# Sequence changes in a minibinder against signal recognition particle 19 kDa protein

The target is the signal recognition particle 19 kDa protein from the TACK group of archaea.

Target sequence: MPKARYLRRSDRVVIFPVYIDSSKTRGEGRKVSKTKGIQSPRLSELAGACSALGYDFLVEESASHPREPTESTGVVRVLKKGRKAEMLERIAAQIKRSRSEKTEKVKDK

Starting binder sequence: ERRFFKQLLSGHAWNIILRRLGRGLYLFIVRREGRRRPRRLRVRVRRLGPNTLRATVTNALREDWDDIEDILVKILAIIMRLDEIRVEFEERH

Predicted complex (target, then binder):
């Protein structure tokens, strides 16, 4: 089984939750406009959005023990598909949709 | 000393714990959600060239092996911090 796998690290973009966090300033790390961002996104929501959008991604959870579970410091590494700025906006928009779907499911029950 | 990864691949959620055991020696504890037992993979990594590694994997099972190789190469690229990486996998019995 002498099989080789190839990977170029620059083919992937690094995305932190703060990049799309509308509750943060640009100085704190936000990289999208507040209107295109999402309030206090969780790492699990980034991962879920990447999954829903069909991205090839890998989640790394923080090894440090965060005191607030809602303020994860982990990261998602995503195979680049187009511009990074567009990916960030699509991910934020998908989180908005996913939050709305959860609210509708709770109301239907 | 322990690093935690998650990935969705081939319709399955994967959880990975990485631990460095020594120089060029890593333990990957890999679990596919829906399965009770994780796989414990000892991976010895040798550099064959500036961007080429040989990864010798002990206790490899053939089920899901392509997915496991894909996961391993992604994580090895991160920990080796190489811009390009080529990994030759071999199985140790």

All structures and outcomes here are computed, not measured: the effect of each mutation was inferred from how well a structure prediction model rated the resulting interface.

## F4L, D83E and R86I

This variant changed F4 in the binder's first strand, D83 in a loop and R86 in its last strand. It underperformed the starting design in silico by a wide margin. L4 kept the backbone hydrogen bond to the target's E61, and I86 still lay against the target's A4. The local loss was at position 83. D83 had formed both a salt bridge and a backbone hydrogen bond with the target's R9, whereas E83 only grazed R8. Farther away, binder Q7 lost its hydrogen bond to D56. Glutamate carries the same charge as aspartate but is longer, which may have suited this spot less well. With three mutations made together, none can be singled out. The starting design remained the running best.

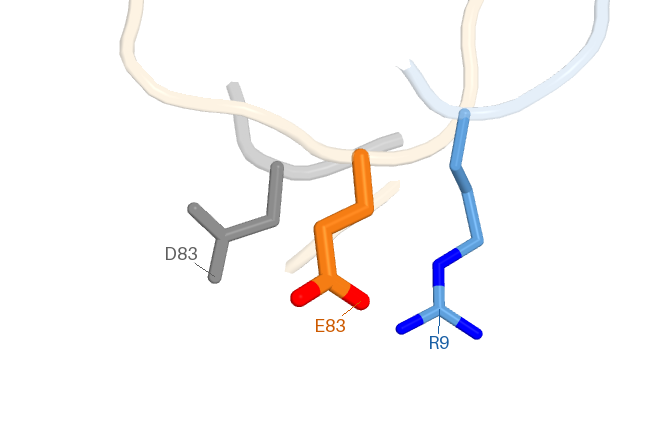
Close-up of D83E, with the old side chain in gray, the new one in orange and the target's R9 in blue. In every panel, a dashed line is a polar contact in that particular model; some don't hold up in repeat predictions, and the text doesn't count them.

## R62F, V73W and A77W

Three helix positions received large aromatic side chains. Predicted affinity decreased greatly. Position 62 had no steady contact with the target before or after. W73 stayed against the target's R5 and L7, as V73 had, while W77 gained contact with L7 and R12 where A77 had only skimmed L7 and R9. The losses came elsewhere: binder D66 gave up its salt bridge and backbone hydrogen bond to R5, and Q7 again lost its bond to D56. The added bulk may have disturbed these polar contacts, although the variant does not show which mutation was responsible. The running best was unchanged.

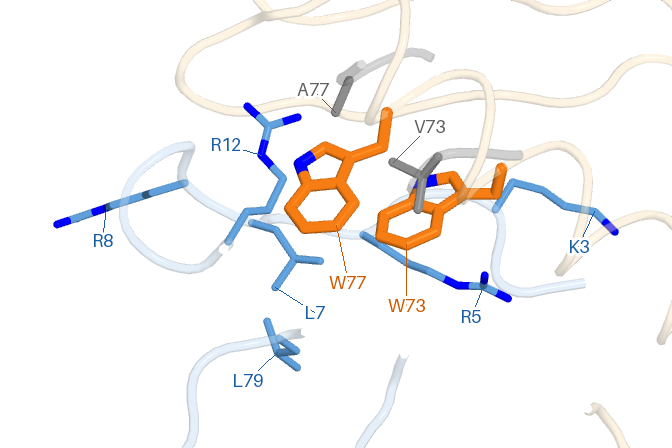
Close-up of V73W and A77W with the target's K3, R5, L7, R8, R12 and L79.

## F5L, Q7I and F89E

Here two mutations fell in the first strand and one in the last. The variant was expected to reduce affinity severely, and the model could not place the binder reliably on the target. In the starting design, F5 covered the target's L58 and E60, Q7 touched L58 and hydrogen-bonded to D56, and F89 rested on R5 while its backbone bonded to K3. One likely cost is that isoleucine's side chain cannot replace glutamine's hydrogen bond to D56. The shares of the three mutations remain unknown, and the starting design stayed the running best.

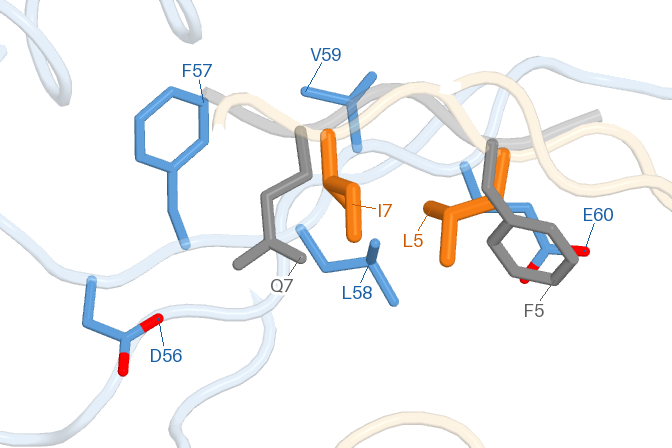
Close-up of F5L and Q7I, the variant laid onto the earlier design's pose, with the target's D56, F57, L58, V59 and E60.

## I78L, E88Q and F89L

This variant altered one helix residue and two neighbors in the last strand. It fell far short of the running best in silico. L78 remained against the target's R77, just as I78 had, and Q88 gained contact with P2. L89 preserved the backbone hydrogen bond to K3 but no longer covered R5. Binder D66 also lost both of its polar links to R5, and Q7 lost its bond to D56. Leucine lacks the flat aromatic ring of phenylalanine, which may explain the missing contact at R5. It does not establish F89L as the cause of the overall decline. None of the three mutations was carried forward.

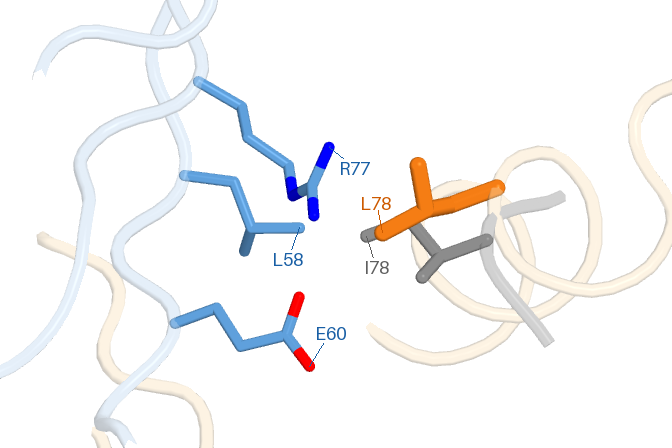
Close-up of I78L with the target's L58, E60 and R77.

## F5Y, K6A and Q7G

Three consecutive residues in the first strand were replaced. Predicted affinity increased, and the variant became the running best. The binder settled differently on the target. F5 had rested on L58 and E60; Y5 instead met F57 and V59 and formed a backbone hydrogen bond with V59. K6 had made that backbone bond, along with a salt bridge to E61, while A6 only brushed F57 and L58. G7 exchanged Q7's side-chain contacts with D56 and L58 for a backbone bond to F57.

Nearby, binder R2 gained a salt bridge with E60, R3 took over from F4 the backbone bond to E61, and F4 moved onto L58. The small side chains at positions 6 and 7 may have made this new strand placement easier. Because the mutations were made together, their benefit belongs to the set. All three were carried forward.

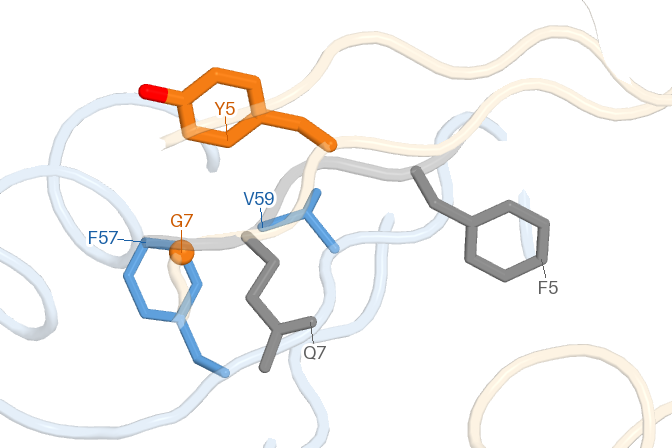
Close-up of F5Y and Q7G, the old binder laid onto the new pose, with the target's F57 and V59.

## F4H, L8F and L9P

The next variant changed the first strand on either side of the retained Y5-A6-G7 segment. It was expected to leave affinity about the same. F4 had covered the target's L58 and E60; H4 instead lay beside E61 and formed a backbone hydrogen bond with it. F8 reached A47 and F57, where L8 had only skimmed D56, but P9 lost L9's contact with D56. The pose shifted too: binder R2 lost its salt bridge with E60, while Y5 moved from F57 to L58 and E60. The new aromatic contacts from F8 may have offset some of these losses. The running best was kept without these mutations.

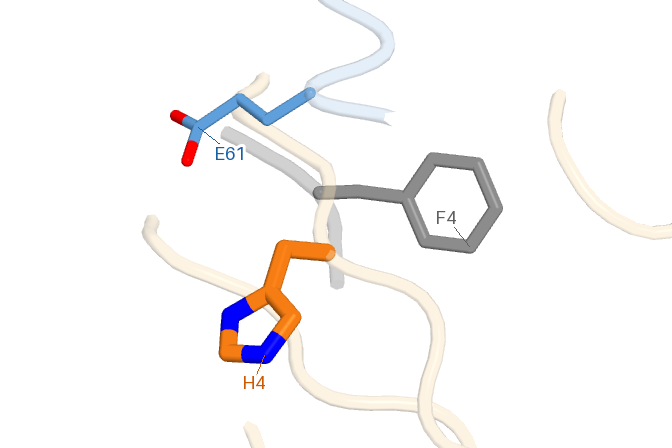
Close-up of F4H, the old binder laid onto the new pose, with the target's E61.

## F4I

This single mutation replaced the aromatic residue at position 4 with a branched aliphatic one. It was predicted to reduce affinity greatly, and the model no longer settled on a dependable placement. In the running best, F4 lay over the target's L58 and beside E60. Isoleucine is also hydrophobic, so greasiness alone was not enough; the loss of the broad aromatic ring is a plausible reason. F4 was retained.

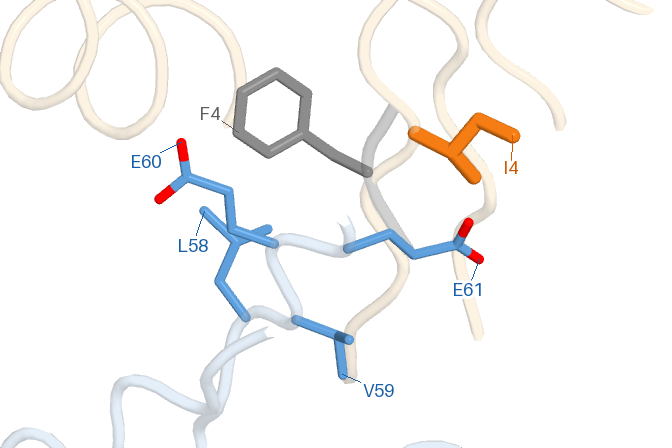
Close-up of F4I with the target's L58, V59, E60 and E61.

## R2E

The mutation reversed the charge of a residue near the start of the first strand. The variant underperformed strongly in silico. R2 had formed a salt bridge with the target's E60, but E2 made no steady contact. The binder also shifted: R3 lost its backbone bond to E61, and F4 left L58 and E60. Y5 gained contacts with those same two residues, without rescuing the prediction. Repulsion between two negative side chains, E2 and E60, is the likely reason. R2 stayed in the running best.

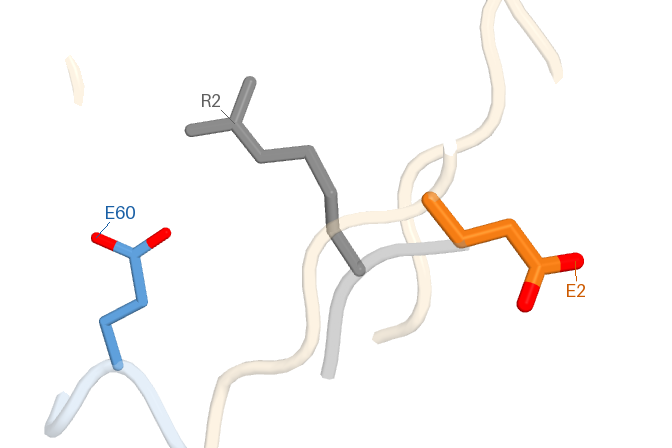
Close-up of R2E with the target's E60.

## D83M

Here the loop aspartate gave way to a long, uncharged side chain. Predicted affinity decreased by a large amount, with no trustworthy placement of the binder. In the running best at this stage, D83 touched the target's Y6 and R8, and its backbone bonded to L7. Without a reliable pose for M83, the contacts do not explain which feature of methionine was harmful. D83 was kept.

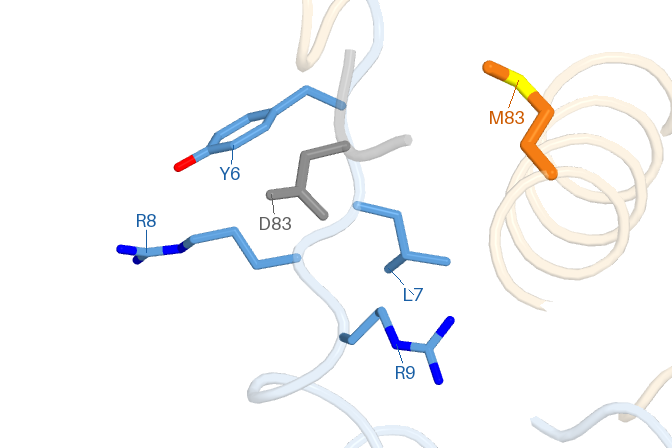
Close-up of D83M, the variant laid onto the earlier design's pose, with the target's Y6, L7, R8 and R9.

## I78V

This mutation trimmed a helix side chain while keeping it hydrophobic and branched. The variant outperformed the running best in silico and replaced it. V78 rested against the target's R77, as I78 had. The visible changes lay elsewhere: the backbone of D83 now bonded to R9 instead of L7, that of I85 bonded to L7 instead of R5, and D66 gained a backbone hydrogen bond to R5. Valine's smaller size may have eased the fit, though its own contact does not explain the gain. I78V was carried forward alongside F5Y, K6A and Q7G.

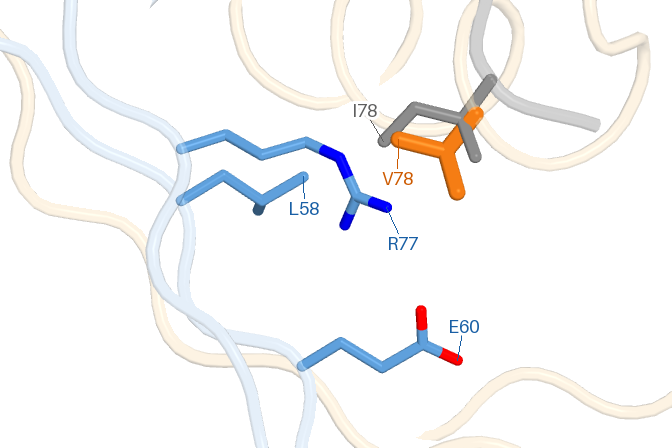
Close-up of I78V with the target's L58, E60 and R77.

## R86A

In the last strand, a long, positively charged side chain was cut back to a methyl group. This was expected to reduce affinity greatly, and confidence in the binder's placement was lost. R86 had covered the target's A4 in the running best. Alanine is too short to offer the same cover, a probable but unproven reason for so large a decline. R86 was retained.

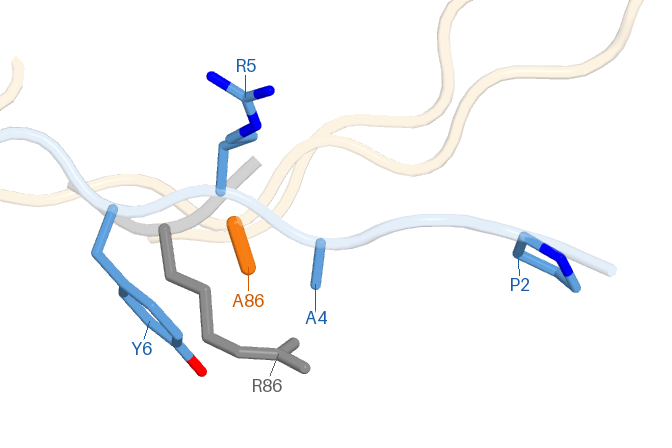
Close-up of R86A with the target's P2, A4, R5 and Y6.

## V78T

This mutation exchanged valine for a polar residue of similar size. Predicted affinity was essentially unchanged. V78 had rested on the target's R77, while T78 made only light contact with L58, E60 and R77. Binder K74 also lost its contact with R12. The similar size of the two side chains may account for the tolerance. With no gain to carry forward, V78 stayed.

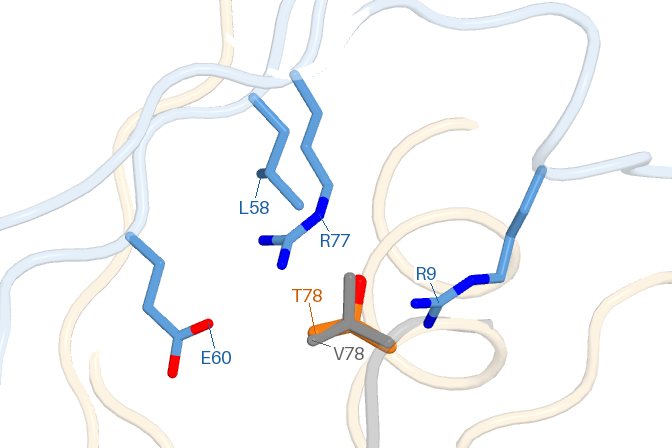
Close-up of V78T with the target's R9, L58, E60 and R77.

## L9F

The loop residue following the first strand was enlarged to an aromatic one. The variant underperformed the running best by a wide margin in silico. L9 had touched the target's D56, whereas F9 moved onto L58. The binder shifted with it. R2 lost its salt bridge with E60, and R3 lost its backbone bond and side contact with E61. F4 took up a backbone bond to E61 and touched A63, while Y5 gained L58. The larger ring may have fitted only by displacing the strand. L9 was kept.

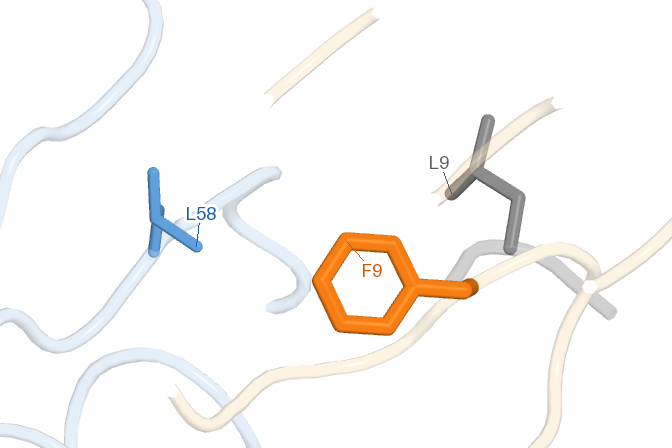
Close-up of L9F, the old binder laid onto the new pose, with the target's L58.

## R3K, V73A and I85M

One residue was changed in each of the first strand, the helix and the last strand. Predicted affinity decreased sharply, and the binder's position could not be modelled with confidence. R3 had bonded through its backbone to the target's E61 and lain beside it; V73 had covered R5 and L7; I85 had paired with L7 through its backbone and covered its side chain. Alanine offers less hydrophobic surface than valine, which may have weakened the helix contact. The separate effects cannot be told apart, and all three original residues stayed.

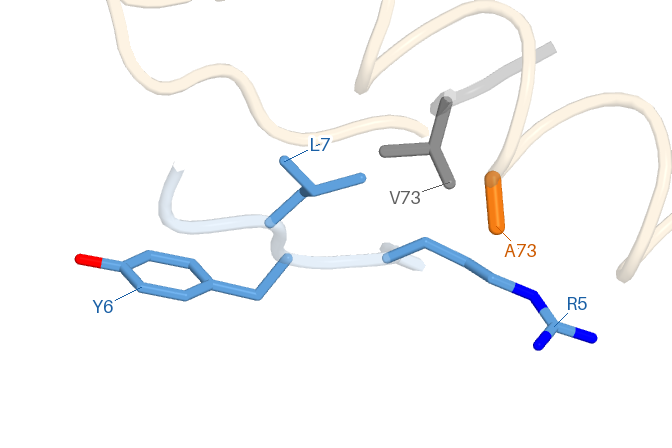
Close-up of V73A, the variant laid onto the earlier design's pose, with the target's R5, Y6 and L7.

## E84Y

An acidic residue in the last strand became aromatic. The variant performed about as well as the running best in silico. E84 had formed a hydrogen bond to the target's Y6 and a salt bridge with R8. Y84 lost both but lay against the two residues, and binder I85 lost its side contact with L7. Aromatic contact may have compensated for the missing charge pairing. E84 remained in the running best.

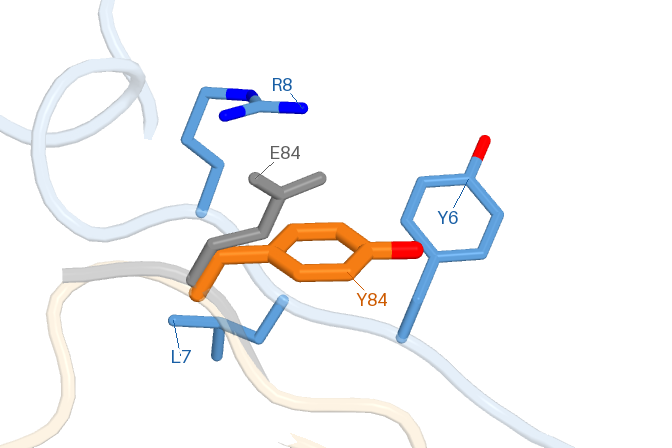
Close-up of E84Y with the target's Y6, L7 and R8.

## D83P

The loop aspartate was next replaced by proline. The mutation was predicted to have no appreciable effect on affinity. D83 had held the target's R9 through both a salt bridge and a backbone hydrogen bond; P83 kept only the latter. Binder E84 gained contact with R8, while K74 lost contact with L58. The surviving backbone bond may explain why losing the charge cost so little. D83 was kept.

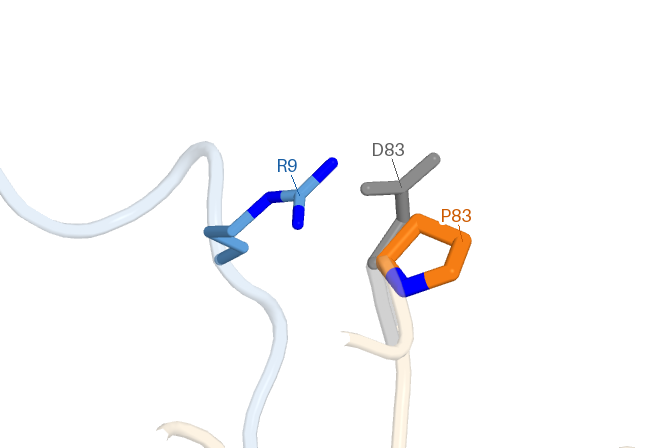
Close-up of D83P with the target's R9.

## F4W, K74L and E88K

This variant changed the first strand, the helix and the last strand together. It was expected to reduce affinity greatly. W4 only skimmed V59 and E60, where F4 had rested on L58 and E60. K74 had touched the target's L7, R12 and L58 and formed a salt bridge with D56; L74 touched only R12. K88 lightly met A4 in place of E88's contact with P2. Leucine cannot form the salt bridge to D56, a likely contributor, but the three effects cannot be separated. None of these mutations was adopted.

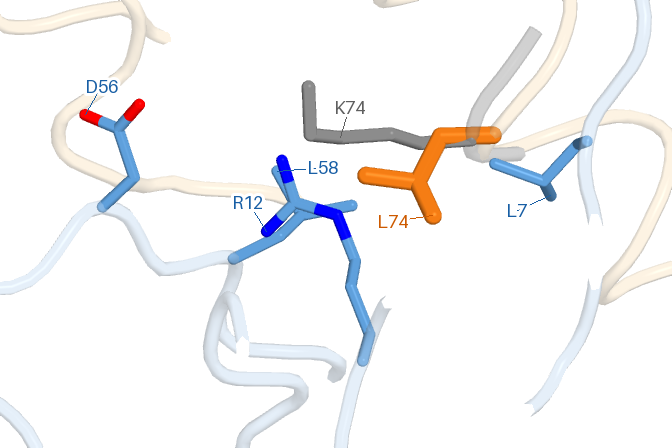
Close-up of K74L with the target's L7, R12, D56 and L58.

## The final design

The overall best was the variant carrying F5Y, K6A, Q7G and I78V. Its predicted affinity was far higher than that of the starting design, and its modelled interface was confident.

Final binder sequence: ERRFYAGLLSGHAWNIILRRLGRGLYLFIVRREGRRRPRRLRVRVRRLGPNTLRATVTNALREDWDDIEDILVKILAVIMRLDEIRVEFEERH

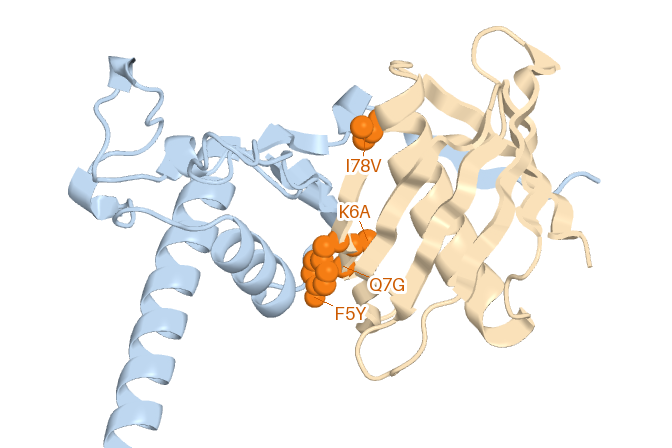
The whole final complex, with the target in pale blue, the binder in pale orange and the side chains that differ from the start shown as orange spheres.

## What this target wants from a binder

The predictions favor a binder that lines the target with two strands and a helix. In the first strand, position 2 needs a positive charge opposite the target's E60; reversing it was strongly unfavorable. Position 4 favors phenylalanine over L58. Isoleucine alone failed, leucine and tryptophan appeared in failed combinations, and histidine was tolerated only alongside two other changes. Tyrosine, alanine and glycine at positions 5 to 7 worked as a set, so their separate merits are unknown. At position 9, leucine is favored over the larger phenylalanine, while proline was tolerated in combination.

On the helix, acidic D66 and E69 face the target's basic K3 and R5, a sensible match that was never tested directly. V73 covers R5 and L7; both larger and smaller replacements occurred in failed groups, leaving its ideal size unsettled. K74 pairs with D56, and its replacement by leucine also came in a failed group. Position 78 favors a compact side chain: valine improved on isoleucine, and threonine matched valine.

In the last strand and the loop before it, backbone hydrogen bonds to K3, R5, L7 and R9 recur in the best model. Position 83 accepts aspartate or proline but not methionine, so charge alone does not decide it. Position 84 accepts glutamate or tyrosine beside Y6 and R8. Arginine is favored at 86, since alanine failed alone and isoleucine failed in company. Phenylalanine at 89 covers R5, though its replacements were tested only in groups.

The predictions advise against placing negative charge near E60, enlarging position 9, or trimming R86. They also caution against judging a mutation by its new contacts alone: added aromatic bulk often touched more of the target without improving the computed result.